# Fitting a nanobody to a mixed surface on YfcL

This site on the YfcL protein from Colwelliaceae poses a problem of mixed chemistry. Its helices display aromatic and aliphatic side chains, which favor burial, near acidic ones, which need polar partners if they lose their water. Structures and binding outcomes here are all computed, not measured.

Target: MSNNSNNSNIASNLLTSVADFYQYLDGLFDLDDTDSDTLFAGGYLRGLLSLVATKFGDESQAISSALIEEVNEKITQAKTELSPQDHAIVTNFWLKVQQRFPL

Starting nanobody: DVQLVESGGGLVQPGGSLRLSCAASGFTVSDSLMGWFRQAPGKEREFIGTILSKFDKAWYAVSEKGRFTISRDNSKNTLYLQMNSLRPEDTAVYYCARGGRHEDIDRYDYWGQGTLVTVSS

Predicted complex (target, then binder):
């Protein structure tokens, strides 16, 4: 039963919809101990996703491979406005958070 | 010839509100990451928040969330800081800056001269 509780905790960390992802990103800013790089990356992705996701549906949509690929492209394009260090911070966070998608 | 000019500072009573402006020239605000900072007497310059003007998305230091709002008007090439529920602790010179995204002050390449906000009875 404890293994099932651990699996339930792992599964409850999954982000299945855009609304779930918004809630996760917005929630980072409610925690007092979130580091500055995570706040930056989370805020950047939150703003970027708000523009990108509208092409695919409303907030209830599932996080799809097509959505992920569009975000990947926009993060690559962000090199024109972000320093190399800032771009790496966003990219690394994006790679980590993708582990939480059920794809 | 990048310039940033803050304005709108002044004396305000505790609990009051104030809107600061940051007029930009020499670059397009909508293409940039912009920040607001403040510096109280005898203190280090403190991060308030950042806006990615392209997406109209702002994020803030945790301590300032809920009281301060960053916005922009792309037609005027101008950034704003709306400050509500002001406290004497908010007394500082307020700066806008271009380039960075959070409290890492060394990431910002251009700074305004600042505008003084005094919160006192």
């Amino acid at each position: 039963m404890s293994n099932n509780s651990n699996n339930s905790n792992i599964a409850s960390n999954l982000l299945t919809s855009v609304a779930d992802f918004y809630q996760y990103l917005d929630g980072l800013f409610d925690l007092d101990d979130t580091d500055s790089d995570t706040l930056f990356a989370g805020g950047y992705l939150r703003g970027l996703l708000s523009l990108v996701a509208t092409k695919f549906g409303d907030e209830s949509q599932a996080i799809s491979s097509a959505l992920i690929e569009e975000v990947n492209e926009k993060i690559t394009q962000a090199k024109t406005e972000l320093s190399p260090q800032d771009h790496a911070i966003v990219t690394n966070f994006w790679l980590k958070v993708q582990q939480r998608f059920p794809l | 010839d990048v310039q940033l000019v803050e304005s709108g500072g002044g004396l305000v009573q505790p609990g009051g509100s104030l809107r600061l402006s940051c007029a930009a020239s020499g670059f397009t605000v909508s293409d940039s990451l912009m920040g607001w900072f403040r510096q109280a007497p005898g203190k280090e310059r403190e991060f308030i928040g950042t806006i990615l003007s392209k997406f109209d998305k702002a994020w803030y230091a945790v301590s300032e969330k809920g009281r301060f709002t960053i916005s922009r008007d792309n037609s005027k090439n101008t950034l704003y800081l709306q400050m509500n529920s002001l406290r004497p602790e908010d007394t500082a010179v307020y700066y806008c800056a271009r380039g960075g995204r959070h409290e890492d002050i060394d990431r910002y390449d251009y700074w305004g001269q600042g505008t003084l906000v005094t919160v006192s009875s």

Numbering runs sequentially along each chain, not by an antibody scheme. Initially, the binder's CDR2 loop covers the nonpolar patch around target Tyr44, while CDR3 faces target Asp37 and Asp86. Each mutant is made from, and compared with, the best design so far: the reference.

## 1. Ile105Pro

Put simply, Ile105Pro is predicted to make this binder stick more tightly, and it becomes the reference. Neither side chain steadily touches the target, and binder Arg107 loses its salt bridge to target Asp86, so contacts do not explain the gain. Proline may stiffen CDR3.

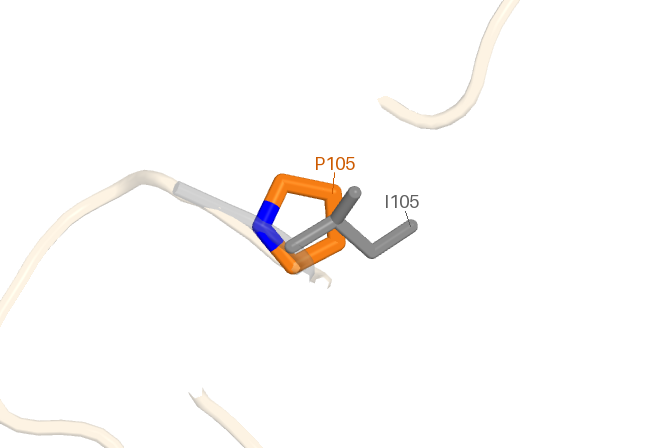
Ile105Pro, old side chain gray and new orange, with no target residue (blue in other close-ups) near enough to draw. Each close-up shows one of several predicted models, with close polar atoms joined by dashes; the text counts only contacts that most of the models share.

## 2. His102Trp

Once His102Trp is in the sequence, predicted affinity is far lower. In CDR3, histidine only grazes target Ser36 and Asp37. The mutant has no reliable bound pose, perhaps because the larger indole lacks room.

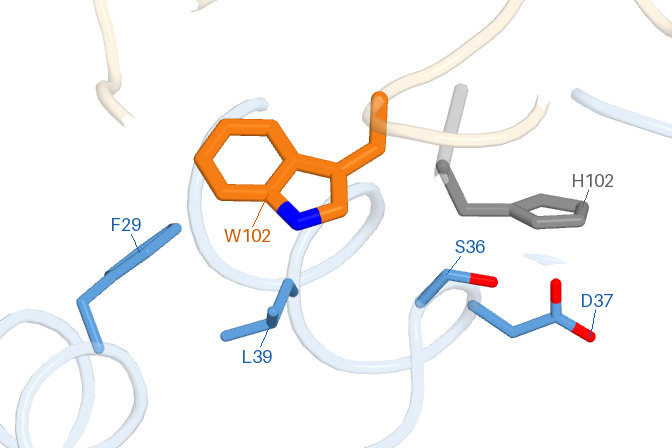
His102Trp with target Phe29, Ser36, Asp37 and Leu39.

## 3. Leu33Tyr + Glu103Ser + Arg107His

Against the target, Leu33Tyr + Glu103Ser + Arg107His makes for a far worse predicted binder. In the reference, CDR1 Leu33 rests on target Phe40, CDR3 Glu103 hydrogen-bonds to target Ser36, and binder Arg107 has no steady partner. The mutant cannot be placed confidently, and no single substitution can be blamed.

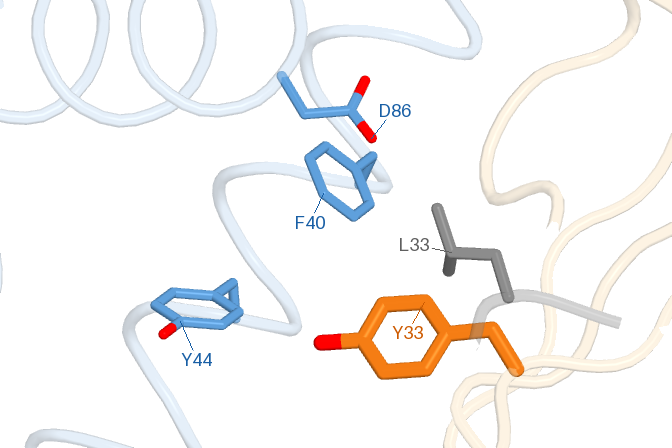
Leu33Tyr with target Phe40, Tyr44 and Asp86.

## 4. Leu52Arg

Leu52Arg is predicted to make the binder stick much less tightly. CDR2 Leu52 lies against target Tyr44, whereas arginine yields no convincing complex. Burying a charge in this nonpolar patch is probably too costly.

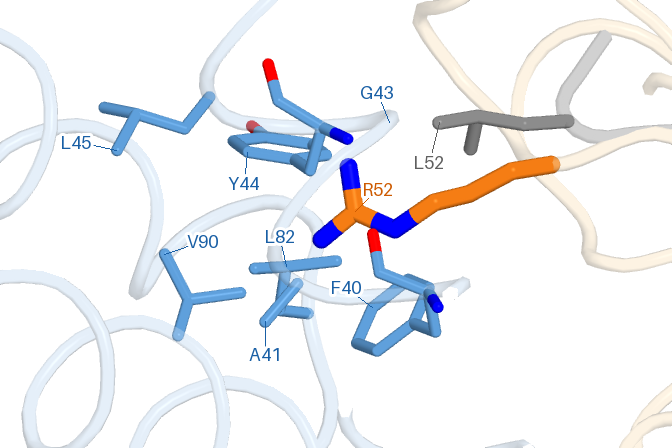
Leu52Arg on the reference pose, near target Phe40, Gly43 and Tyr44.

## 5. Leu52Ile + Arg101Gln

With Leu52Ile + Arg101Gln, computed affinity is higher, and both are carried forward. Binder Ile52 touches target Phe40 and Gly43 as well as Tyr44. In CDR3, Gln101 trades arginine's salt bridges to target Asp37 and Asp86 for a hydrogen bond to Asp86, while binder Arg107 engages target Gln85 and Asp86. Either substitution could contribute.

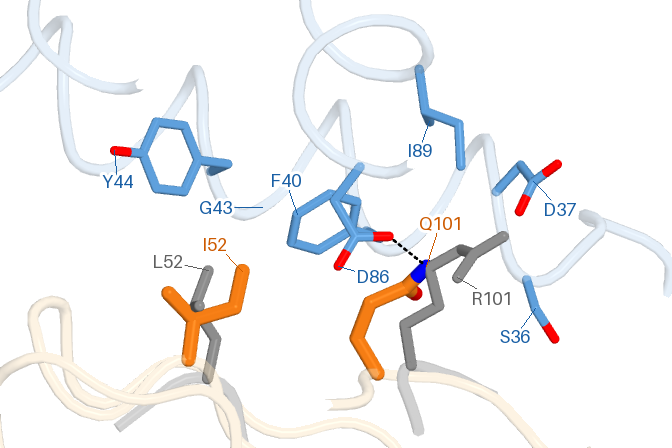
Leu52Ile + Arg101Gln with target Asp37, Phe40, Gly43, Tyr44 and Asp86.

## 6. Ile52Leu

Ile52Leu makes for a worse predicted binder, so isoleucine stays. Both isomers touch target Phe40, Gly43 and Tyr44. Elsewhere, binder Gln101 gains a hydrogen bond to target Asp37, and binder Arg107 loses one to target Gln85. This reversal isolates isoleucine's advantage in this background, though contacts leave its cause unclear.

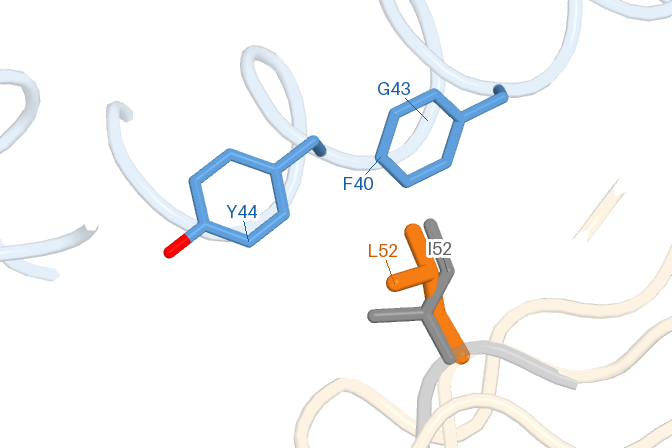
Ile52Leu with target Phe40, Gly43 and Tyr44.

## 7. His102Trp

Put simply, His102Trp is expected to make this reference stick far less tightly too. Histidine's contact with target Ser36 gives way to an uncertain pose. The same result in two backgrounds supports the inference that space here is limited.

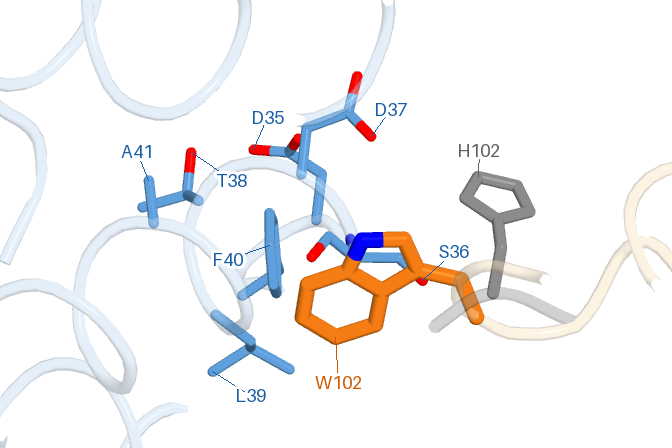
His102Trp on the reference pose, near target Ser36, Asp37 and Phe40.

## 8. Lys54Asn + Gly99Asn + Arg107Tyr

Once Lys54Asn + Gly99Asn + Arg107Tyr is in place, modelled affinity is far lower, with no dependable pose. In the reference, CDR2 Lys54 and CDR3 Arg107 form salt bridges with target Glu81 and Asp86 respectively, and binder Gly99 brushes that aspartate. Losing two positive charges may hurt, as may crowding at position 99.

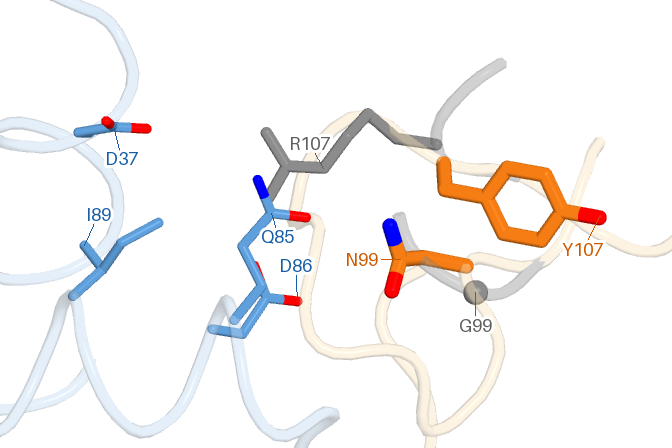
Gly99Asn + Arg107Tyr on the reference pose, near target Asp37, Gln85 and Asp86.

## 9. Phe55Trp

Against the target, Phe55Trp makes for a worse predicted binder. At this CDR2 position, both rings contact target Tyr44, Gly47, Leu48 and Leu51, so no partner is lost. A helix glycine leaves a shallow hollow, which phenylalanine may fit more closely.

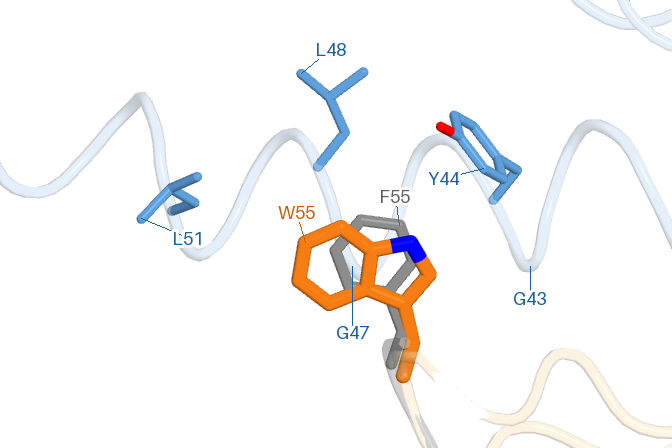
Phe55Trp with target Tyr44, Gly47, Leu48 and Leu51.

## 10. His102Pro + Arg107Ile

His102Pro + Arg107Ile is predicted to loosen binding greatly. Binder His102 had touched target Ser36, and binder Arg107 had held target Gln85 and Asp86; now no clear pose emerges. Isoleucine cannot replace those polar bonds, and proline may distort CDR3, but their effects are not separated.

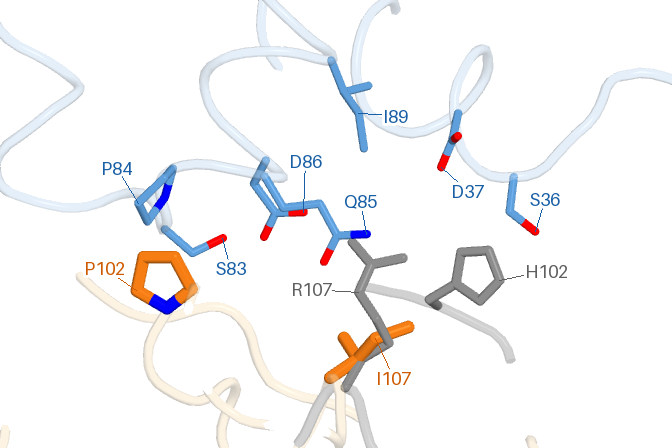
His102Pro + Arg107Ile on the reference pose, near target Ser36, Gln85 and Asp86.

## 11. Gly99Arg

With Gly99Arg, expected affinity is far lower. Binder Gly99 lightly touches target Asp86, a plausible partner for arginine, yet the mutant finds no reliable placement. CDR3 may need glycine's small size or backbone freedom.

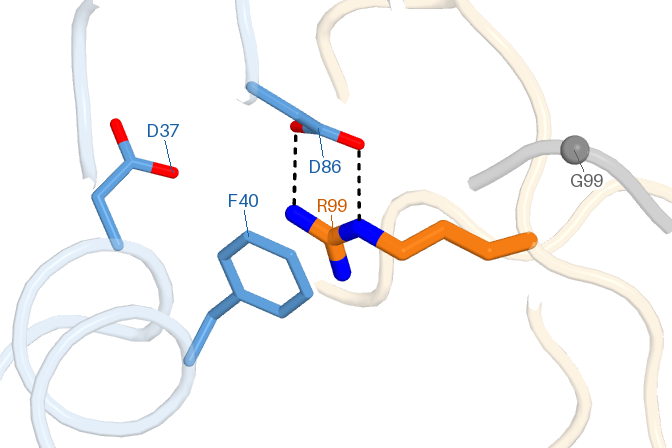
Gly99Arg with target Asp37, Phe40 and Asp86.

## 12. Phe55His

Phe55His makes for a far worse predicted binder. Phenylalanine covers target Tyr44, Gly47, Leu48 and Leu51, while histidine leaves the complex ill-defined. Its smaller, more polar ring probably suits those leucines poorly.

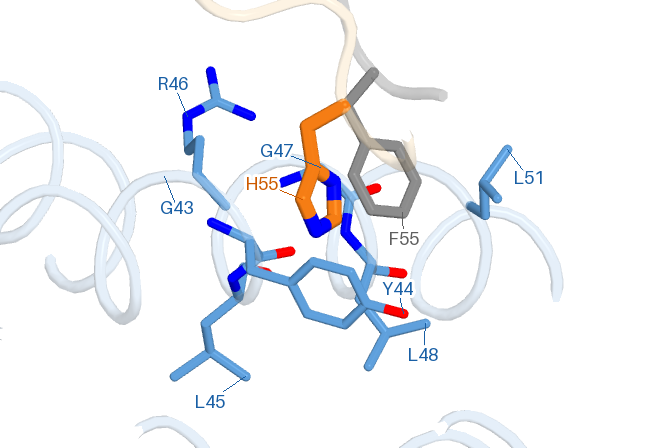
Phe55His on the reference pose, near target Tyr44, Gly47, Leu48 and Leu51.

## 13. Leu33Ile + Lys54His

Put simply, Leu33Ile + Lys54His is predicted to make the binder stick much less tightly. Binder position 33 still touches target Phe40, but position 54 exchanges its salt bridge with target Glu81 for contact with target Gly47 and Leu51. Binder Ile52 and Phe55 both lose target Tyr44, and Phe55 shifts toward target Asp26, Phe29 and Gly43. CDR2 appears displaced, though either substitution could be responsible.

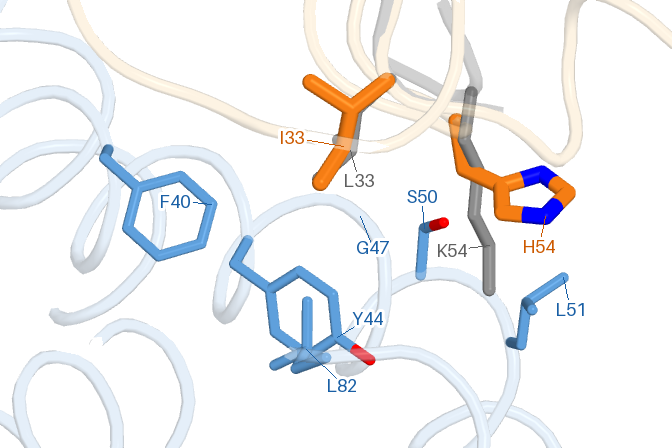
Leu33Ile + Lys54His with target Phe40, Tyr44, Gly47 and Leu51.

## 14. Trp59Leu + Gln101Tyr + Arg107Leu

Once Trp59Leu + Gln101Tyr + Arg107Leu is introduced, computed affinity is far lower and the pose unresolved. In the reference, CDR2 Trp59 covers target Phe29, Ser36 and Leu39, while binder Gln101 and Arg107 both bond to target Asp86. Nonpolar packing and polar pairing may suffer together.

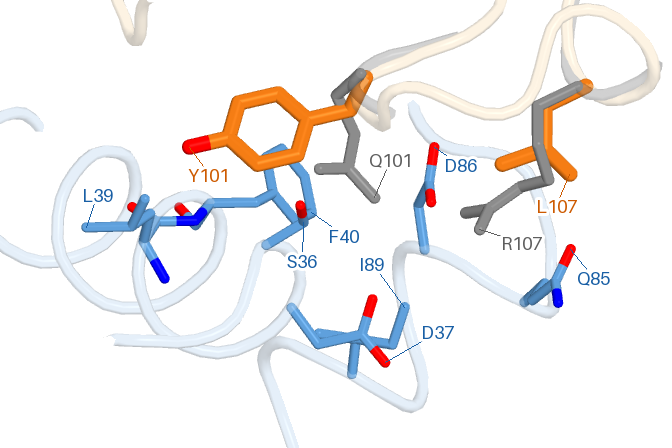
Gln101Tyr + Arg107Leu on the reference pose, near target Phe40, Gln85 and Asp86.

## 15. Gly99Gln + Gln101Met

Gly99Gln + Gln101Met makes for a far worse predicted binder, without a trustworthy pose. Both original residues adjoin target Asp86. Methionine cannot reproduce glutamine's hydrogen bond there, and replacing binder Gly99 may again strain the loop.

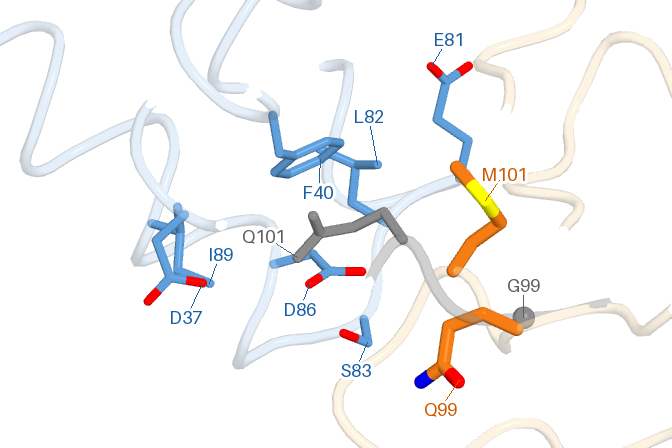
Gly99Gln + Gln101Met on the reference pose, near target Asp37, Phe40 and Asp86.

## 16. Val29Phe + Gln101Arg + His102Gly

Val29Phe + Gln101Arg + His102Gly is predicted to tighten binding, and the mutant becomes the reference. Binder Arg101 regains salt bridges to target Asp37 and Asp86 and adds a backbone hydrogen bond to target Ser36, which binder Gly102 only skims. Binder position 29, in CDR1, has no steady contact before or after.

Elsewhere, binder Arg107 releases target Gln85 and Asp86, and binder Asp31 approaches the like charge of target Glu81. Glycine may help arginine settle between the aspartates, but the gain belongs to the trio.

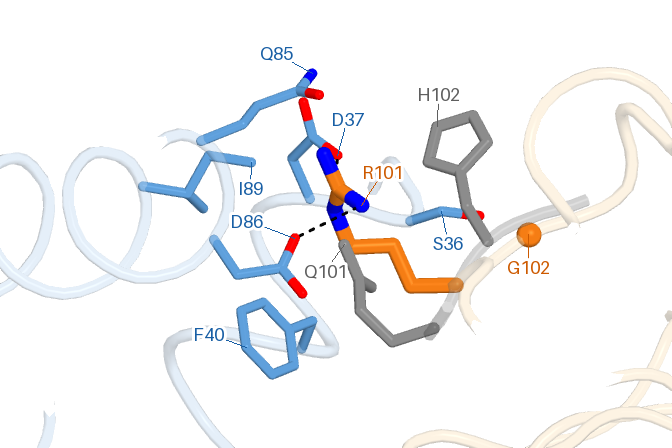
Gln101Arg + His102Gly with target Ser36, Asp37, Phe40 and Asp86.

## 17. Ile52Leu + Ser53Val

With Ile52Leu + Ser53Val, predicted affinity is higher, and both are kept. Binder position 52 retains target Phe40, Gly43 and Tyr44, neither residue at 53 makes steady contact, and binder Arg107 gains a hydrogen bond to target Ser36. Since Ile52Leu alone was unfavorable earlier, valine may help by shaping CDR2, although the background has also changed.

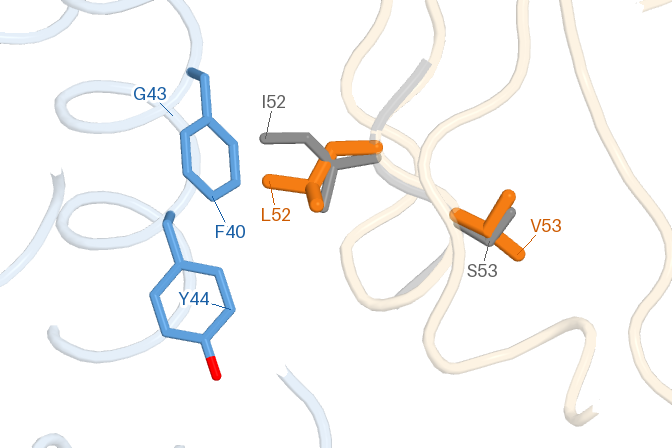
Ile52Leu + Ser53Val with target Phe40, Gly43 and Tyr44.

## 18. Leu52Lys + Phe55Trp + Trp59Arg

Against the target, Leu52Lys + Phe55Trp + Trp59Arg makes for a far worse predicted binder. The original residues cover the target's nonpolar patch from Phe29 to Leu51, and their replacements give no credible complex. Two charges probably resist burial, and Phe55Trp was already unfavorable alone.

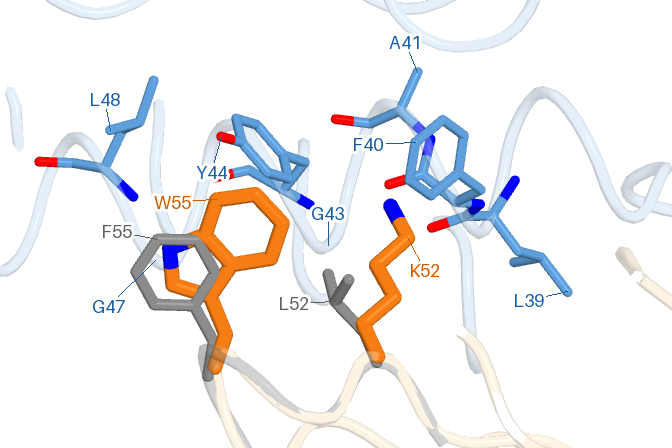
Leu52Lys + Phe55Trp on the reference pose, near target Phe40, Tyr44 and Leu48.

## 19. Lys57Thr + Trp59Leu

Put simply, Lys57Thr + Trp59Leu is expected to make the binder stick far less tightly. Both original CDR2 residues lean on target Phe29, with tryptophan also reaching target Leu39 and Phe40. The mutant's pose is uncertain; its smaller side chains may leave this surface uncovered.

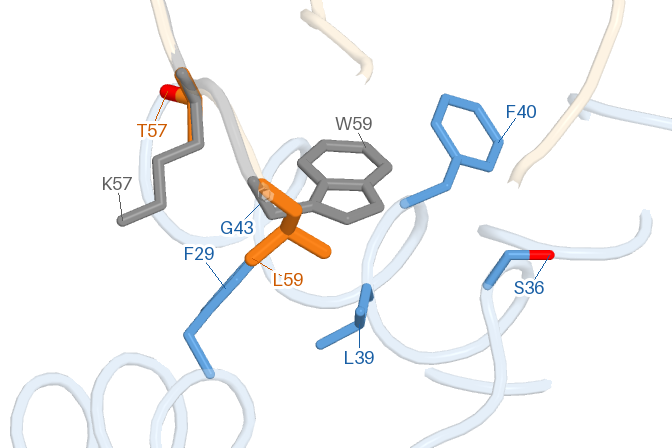
Lys57Thr + Trp59Leu on the reference pose, near target Phe29, Leu39 and Phe40.

## What this target wants from a binder

The best design is mutant 17, predicted to bind far better than the start, with a confidently modelled interface. Its net substitutions are Val29Phe + Ser53Val + His102Gly + Ile105Pro. None of these residues makes substantial target contact, which suggests that they act through loop shape.

Final nanobody: DVQLVESGGGLVQPGGSLRLSCAASGFTFSDSLMGWFRQAPGKEREFIGTILVKFDKAWYAVSEKGRFTISRDNSKNTLYLQMNSLRPEDTAVYYCARGGRGEDPDRYDYWGQGTLVTVSS

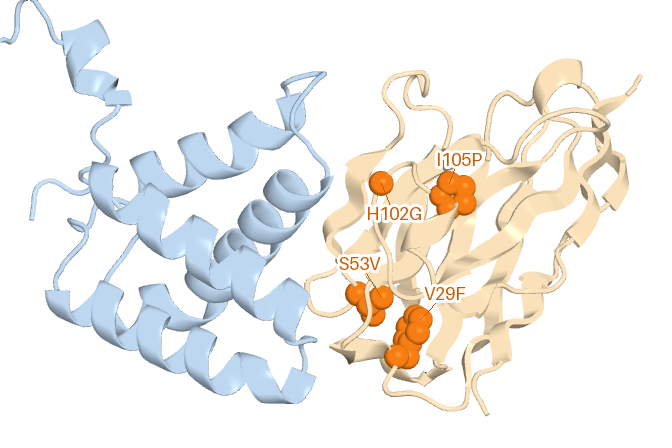
The final complex, target pale blue and binder pale orange, with side chains that differ from the start as orange spheres.

The predictions favor a nonpolar CDR2 face: leucine or isoleucine at 52 against target Phe40 and Tyr44, phenylalanine at 55 over target Gly47 and nearby leucines, and tryptophan at 59 against target Phe29, Leu39 and Phe40. Binder Leu33 and Lys57 extend this packing.

Around it they favor positive charges: binder Lys54 at target Glu81, binder Arg101 between target Asp37 and Asp86, and binder Arg107 at target Ser36 and Asp37. Glutamine also serves at 101. Evidence for binder positions 33, 54, 57, 59 and 107 is less direct, since none is substituted alone.

The predictions also favor keeping glycine at binder position 99, and avoiding charge at 52, histidine or tryptophan at 55, and a side chain as bulky as tryptophan at 102.